Interviewer: The target is a CdiI immunity protein domain-containing protein from Pseudomonas: MKRQPKLSILRGLLFLFDIDNIDDVEREEMIASKNVNDEAELAELFDMLMRPEFTAYSDSDREWYVDTLIYYLGLEESFDSVFDKLTTYFDGEVEDRRKFMQVLLECLLRYQAEMK

The starting minibinder is: SVEELKKELYAVQKRIAKIRKDAAKEGEPPDTADRRVELAALRARKIALVKRLREEGVPIPDIFQILLDAVDEVEGGKEERERRKEGRRRQRRR

Backbone model:
């Protein structure tokens, strides 16, 4: 059964970077070392921290995240409700939240394609 | 039962968040020797509970929601979290 897109689940996906989820200095420093406003560096961060977790999820859970991103990126969604509830170890602010989510979607689609 | 597992996961995550918050108030890392043993036990229990909920068919996004609700219950607003982030940054520079 296909789940309805749900904006709020994206906060859980990004919780990997939140100060309330990270316990060690090495991971904290790795996150802080990347310029999340540079697409290549952001994709590297996703490959290092997101890819292992995402590929371990079920097919239906992965589909739910991807469908949600596709749906809301197809609208005029700012994603402010997601980012405003996160406090990440990113060294700076995410300047373009929609672009951040576009890079995330591209990475997740690549991870799914690699699993086939 | 699944509802009992969810309630326990919420309680475990709240305790983890409380320990982290209390350590930050004292200007200490959360994993000092006194806290390390309790945090390790709580993390092991959290891992086991997440695994059981997944085996019961609970979607990962719903499990994350339980964790986030627990964190939100314990943590202050955005400004308090930003203060904790800045304190950690200063500790790293020393």
């Amino acid at each position: 059964m296909k789940r309805q897109p749900k904006l709020s689940i994206l906060r859980g996906l990004l919780f990997l970077f939140d100060i309330d989820n990270i316990d060690d200095v090495e991971r904290e420093e790795m996150i802080a070392s990347k310029n999340v406003n540079d697409e290549a560096e952001l994709a590297e961060l996703f490959d290092m921290l997101m890819r292992p977790e995402f590929t371990a999820y079920s097919d239906s859970d992965r589909e739910w995240y991807v469908d949600t991103l596709i749906y809301y990126l197809g609208l005029e969604e700012s994603f402010d409700s997601v980012f405003d509830k996160l406090t990440t170890y990113f060294d700076g602010e995410v300047e373009d939240r929609r672009k951040f989510m576009q890079v995330l979607l591209e990475c997740l689609l690549r991870y799914q394609a690699e699993m086939k | 039962s699944v509802e009992e597992l969810k309630k326990e996961l919420y309680a475990v995550q709240k305790r983890i968040a409380k320990i982290r918050k209390d350590a930050a108030k004292e200007g200490e890392p959360p994993d000092t020797a006194d806290r390390r043993v309790e945090l390790a036990a709580l993390r092991a229990r959290k891992i086991a509970l997440v695994k059981r909920l997944r085996e019961e068919g609970v979607p990962i996004p719903d499990i994350f929601q339980i964790l986030l609700d627990a964190v939100d219950e314990v943590e202050g607003g955005k400004e308090e979290r930003e203060r904790r982030k800045e304190g950690r940054r200063r500790q790293r520079r020393r």

Designer: All structures and effects on binding here are computed predictions, not measurements.

Interviewer: Step one swaps K46F/V71F/R88Y into the binder. What do the old residues touch?

Designer: K46 grazes target N21, V71 rests on target D20, and R88 pairs with target E28. The modelled interaction gets weaker. F71 keeps the D20 contact, but F46 has no partner and Y88 only brushes the target. Losing the salt bridge probably contributes.

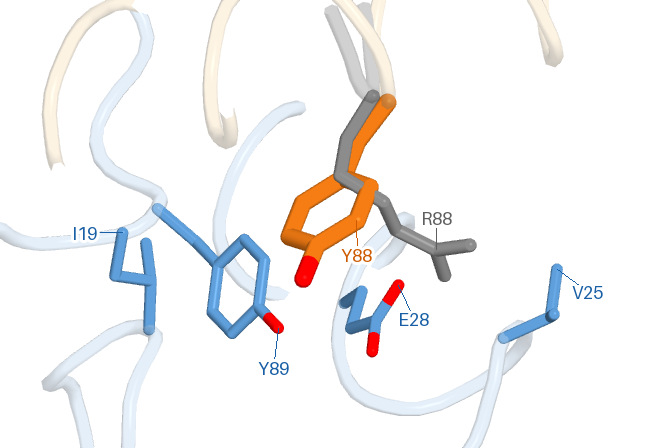
R88Y near target I19, E28 and Y89, with the old side chain gray, the new one orange and target residues blue. Throughout, dashed lines are the polar contacts of just the one model drawn; a bond that most other predictions lack is treated as absent in the text.

Interviewer: What about A33G/R43N/V71I?

Designer: A33 has no lasting contact, R43 pairs with target D23, and V71 meets target D20. This is predicted to bind better and becomes the reference. The larger I71 also reaches target F15, plausibly improving hydrophobic packing. N43 lets go of D23, but binder R88 picks it up.

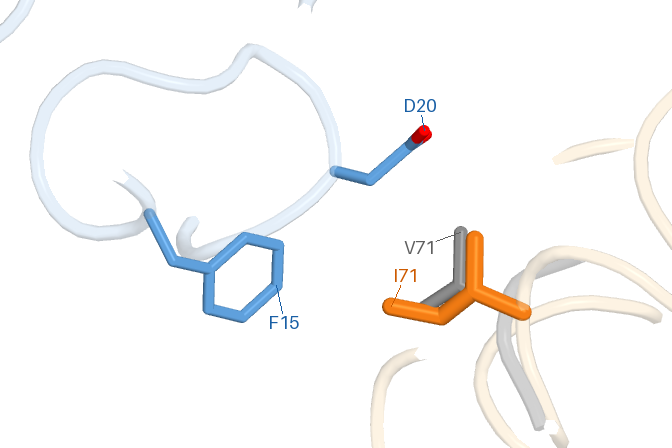
V71I beside target F15 and D20.

Interviewer: Next is R20G/P61H/F64V.

Designer: R20 pairs with target D20 and D23, P61 nestles among target I9, D61, W64 and Y65, and F64 covers target G12 and F15. The calculation strongly disfavors this. V64 keeps both partners, but G20 loses everything and H61 retains only I9 and W64. Compact proline may fit there better than polar histidine.

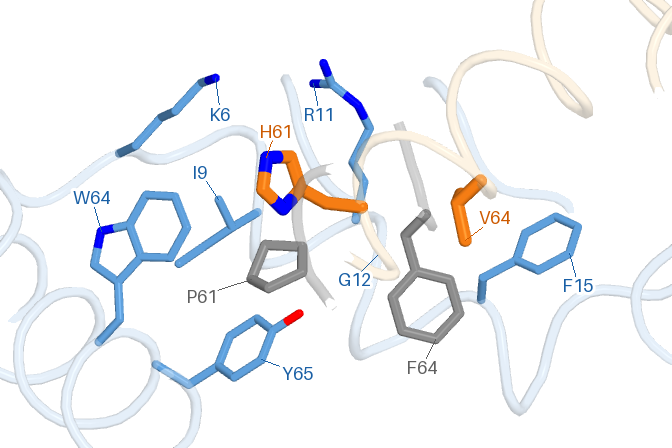
P61H/F64V with target I9, G12, F15, W64 and Y65.

Interviewer: And R20I/R54Q/L68Y?

Designer: Besides R20's salt bridges, this involves R54's hydrogen bond to the target A56 backbone and L68's contacts with target R11 and F15. It is predicted to be harmless but no improvement, so the reference stays. I20 and Q54 disengage, while Y68 keeps leucine's partners and hydrogen-bonds to target D18, perhaps offsetting those losses.

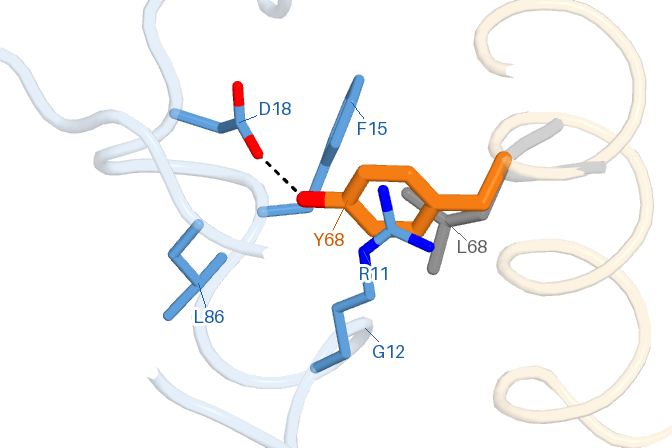
L68Y among target R11, F15 and D18.

Interviewer: How does L68D/R89V/R93K fare?

Designer: L68 lies against target R11 and F15, R89 pairs with target D91, and R93 skims it. Predicted binding is far worse. D68 gains a salt bridge to R11 but leaves F15, and V89 releases D91. The new ion pair seems a poor trade for hydrophobic cover.

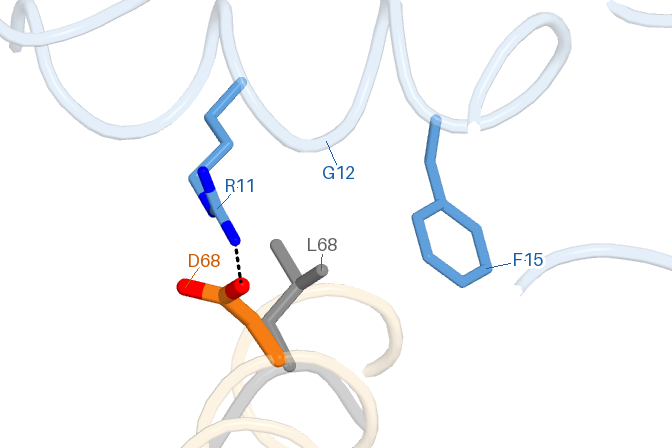
L68D near target R11, G12 and F15.

Interviewer: Take P59E/F64V/L68E.

Designer: P59 touches target R3 and W64, while F64 and L68 flank target F15. This is predicted to be very harmful. The binder cannot be placed reliably, so new contacts are unknown. Shrinking one hydrophobic residue and charging its neighbor may undermine that patch.

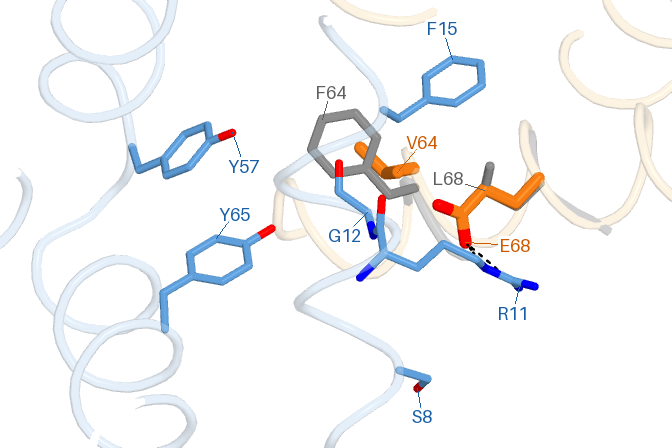
L68E/F64V with target R11, G12 and F15.

Interviewer: What happens with D72S/R81Y/R93E?

Designer: D72 pairs with target R11. R81 sits near that same arginine, pairs with target D20 and touches target T87. R93 grazes target D91. Expected affinity falls sharply. S72 and E93 make no lasting contact, and Y81 shifts to target I19. The two broken salt bridges are likely culprits.

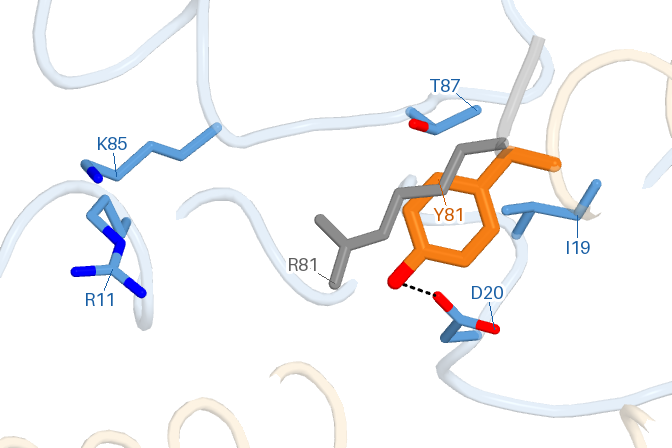
R81Y among target R11, I19, D20 and T87.

Interviewer: Then F64H/L68G/R84K?

Designer: F64 and L68 cover target G12, F15 and R11, and R84 meets target I19 and D20. The modelled interaction gets much weaker. K84 preserves its contacts and H64 adds hydrogen bonds, but G68 and binder I71 both lose F15. Polar bonds apparently cannot replace that nonpolar packing.

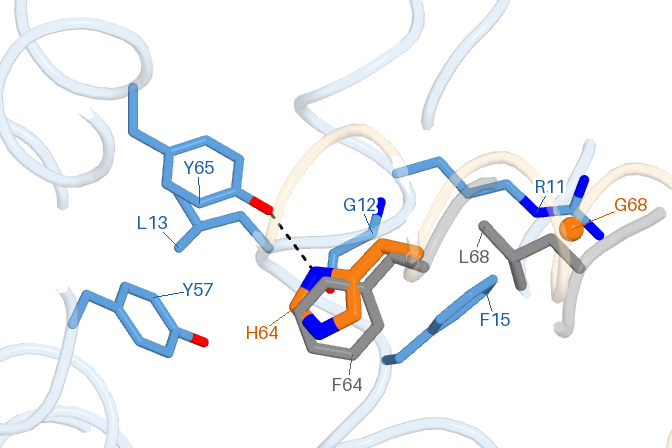
F64H/L68G with target R11, G12, F15 and Y65.

Interviewer: Consider F64L/L68I/K85L.

Designer: The first two flank target F15. K85 lies along target I19, T87 and T88, hydrogen-bonding to the backbone of target T88 and F90. The calculation disfavors it. I68 keeps its partners, but L64 loses F15 and L85 has no amine for those bonds. Either loss could matter.

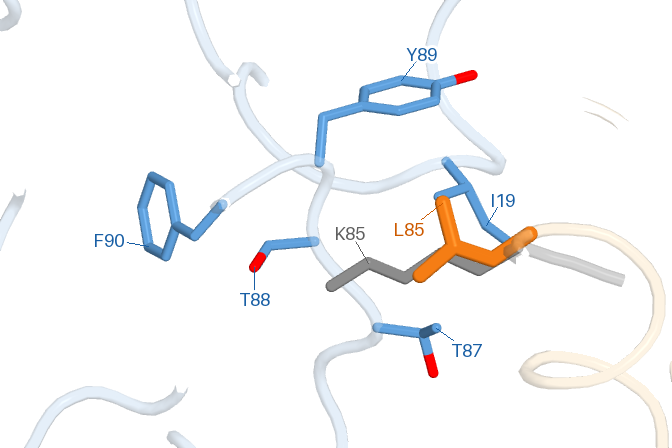
K85L beside target I19, T87, T88 and F90.

Interviewer: Where does D72I/E82Y/K85W land?

Designer: D72 pairs with target R11, E82 skims target T87, and K85 binds the neighboring backbone. It is predicted to bind far worse. Y82 leans on T87 and W85 hydrogen-bonds to target E28, but the R11 salt bridge and backbone bonds vanish. Added bulk seems not to compensate.

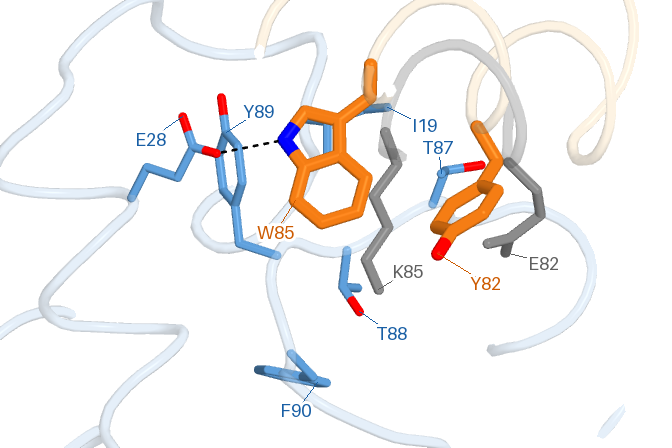
K85W/E82Y near target E28, T87, T88 and F90.

Interviewer: Now I60M/R81K/G87L.

Designer: I60 touches target Y57 and D61, R81 meets target R11, D20 and T87, and G87 has no partner. This is expected to enhance affinity and becomes the reference. M60 keeps Y57 and a backbone bond to D61, K81 keeps arginine's partners, and L87 stays clear. Binder F64 now reaches Y57, which may help, as might leucine's stronger helix preference over glycine.

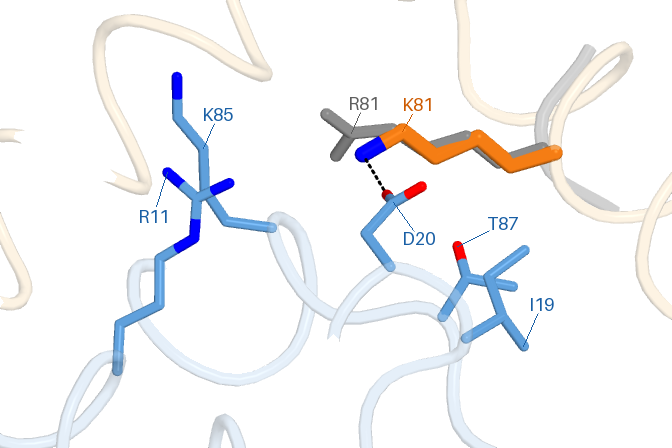
R81K among target R11, D20 and T87.

Interviewer: What of R20S/R54H/F64V?

Designer: R20 holds target D20, N21 and D23, R54 binds the target A56 backbone, and F64 spans target G12, F15 and Y57. The calculation heavily disfavors it. S20 detaches, H54 only brushes the surface, and V64 misses Y57. Since losing the contacts at 20 and 54 was tolerated alongside Y68, the small valine is a suspect.

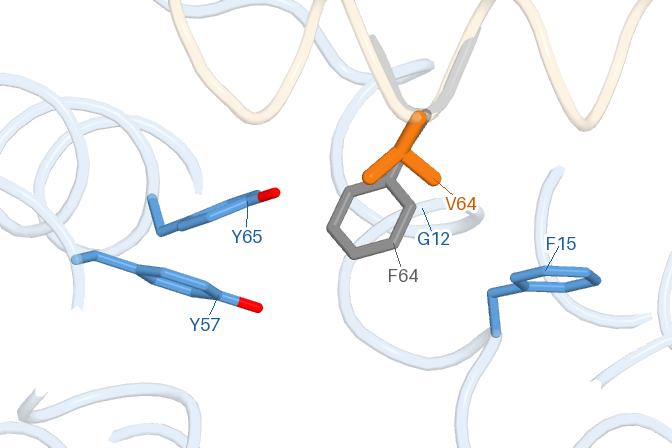
F64V with target G12, F15 and Y57.

Interviewer: And N43Q/E75S/Q91F?

Designer: N43 and Q91 have no regular partners, and E75 sits near the like-charged target D20. The modelled interaction gets stronger, making this the reference. Q43 grazes target N21, I22 and D23, S75 grazes D20, and F91 stays clear. With so little new contact, relief of charge repulsion is a plausible cause.

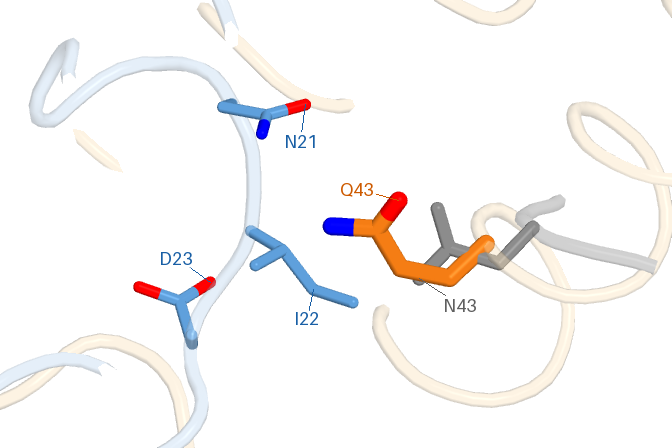
N43Q beside target N21, I22 and D23.

Interviewer: How about K78Y/E82M/R88E?

Designer: K78 is free, E82 skims target T87, and R88 pairs with target E28 while touching target Y89. This is predicted to be harmful. Y78 brushes T87 and M82 settles against it, but E88 disengages. An acid is probably unwelcome facing E28.

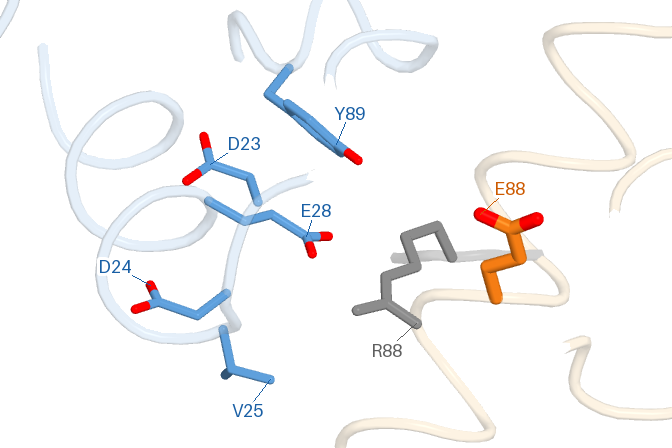
R88E near target D23, E28 and Y89.

Interviewer: Next comes R20Q/F64W/E82A.

Designer: R20 pairs with target D20 and D23, F64 covers target G12, F15 and Y57, and E82 grazes target T87. Predicted binding is worse. W64 keeps G12 and F15 and hydrogen-bonds to Y57, while A82 loses touch. Neutral Q20 reaches target I19 and I22 but forfeits both salt bridges, a possible cost.

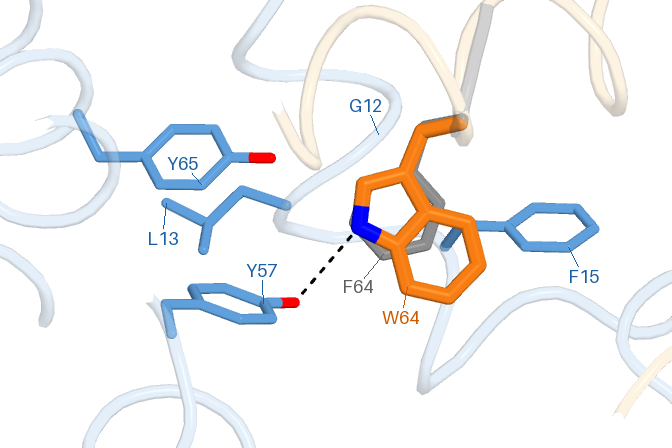
F64W with target G12, F15 and Y57.

Interviewer: What does L68I/R84Q/R88K do?

Designer: L68 contacts target R11 and F15, R84 target I19 and D20, and R88 target E28 and Y89. It is expected to reduce affinity. K88 pairs with both E28 and target D23, so suspicion falls more on Q84 losing its salt bridge and I68, this time, slipping off F15.

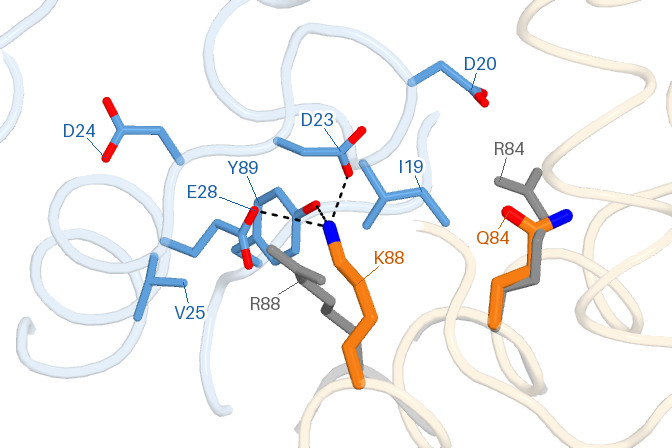
R88K/R84Q near target I19, D20, D23 and E28.

Interviewer: Then R20H/K81I/R88Y?

Designer: All three form salt bridges, with target D20, D23 or E28. The modelled interaction weakens greatly. H20 hydrogen-bonds to D20 and D23, I81 keeps target T87, and Y88 rests on target I19 and Y89. Removing three positive charges from this acidic surface likely outweighs those contacts.

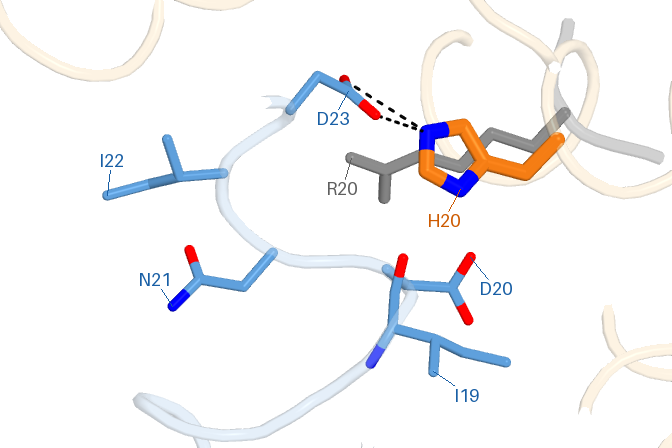
R20H beside target I19, D20 and D23.

Interviewer: And P30N/S75D/K78L?

Designer: P30 skims target D23, S75 skims target D20, and K78 is free. This is disfavored by the calculation. N30 hydrogen-bonds to D23, though binder D31 loses its contact there, and L78 brushes target T87. D75 has no lasting partner, so contacts explain little, although the added negative charge may hurt.

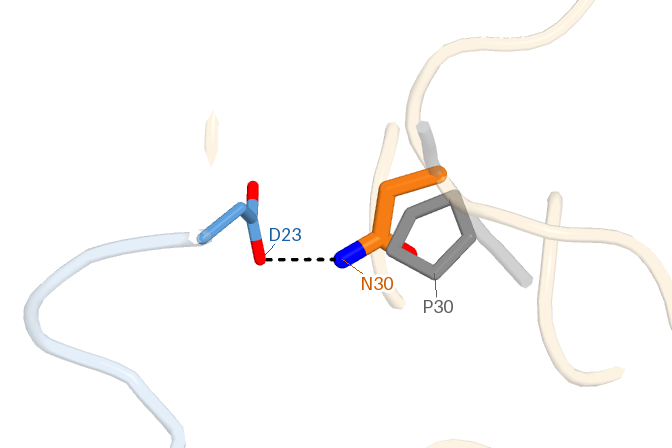
P30N next to target D23.

Interviewer: What about R20Y/L67Y/K85W?

Designer: R20 pairs with target D20 and D23, L67 grazes target F15, and K85 binds the backbone of target T88 and F90. It is predicted to bind worse. Y67 settles on F15, Y20 on target I22, and W85 on target I19 and Y89. The rings apparently cannot replace the lost salt bridges and backbone bonds.

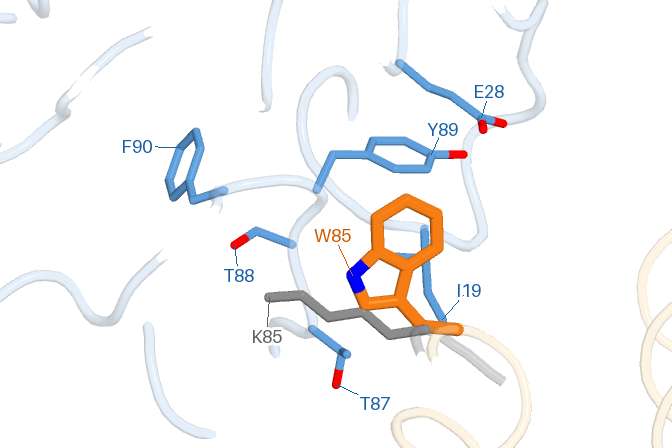
K85W among target I19, T88, Y89 and F90.

Interviewer: Which design is best overall?

Designer: The reference from step thirteen, carrying A33G/R43Q/I60M/V71I/E75S/R81K/G87L/Q91F. Its interface is confidently modelled, and it is predicted to bind far better than the start: SVEELKKELYAVQKRIAKIRKDAAKEGEPPDTGDRRVELAALQARKIALVKRLREEGVPMPDIFQILLDAIDEVSGGKEEKERRKELRRRFRRR

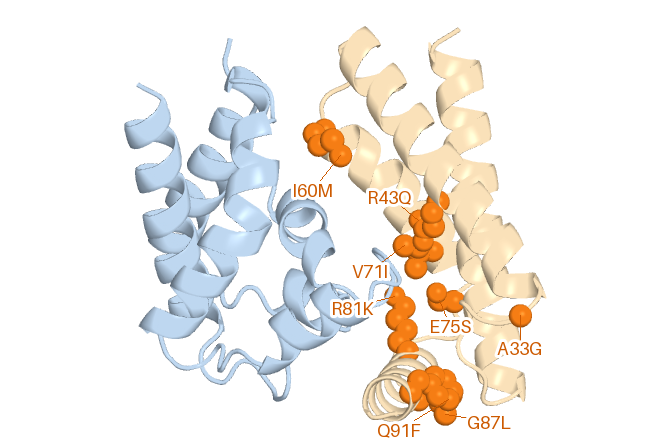
The final complex, with the target pale blue, the binder pale orange and changed side chains as orange spheres.

Interviewer: So what does this target want?

Designer: Swaps always come in threes, so individual roles are inferred. The predictions favor a hydrophobic face around target G12, F15 and Y57, built from binder M60, F64, L68 and I71, with compact P61 against target I9, W64 and Y65. Tyrosine appears tolerable at 68.

They also favor positive residues at binder 20, 81, 84, 88 and 92, facing target D20, D23 and E28. Binder K85 suits the target loop backbone at T88 and F90, and binder D72 complements target R11.

They argue against small or polar side chains at binder 64 and 68, acids at 75 and 88, and trading salt bridges or K85's backbone bonds for hydrophobic bulk.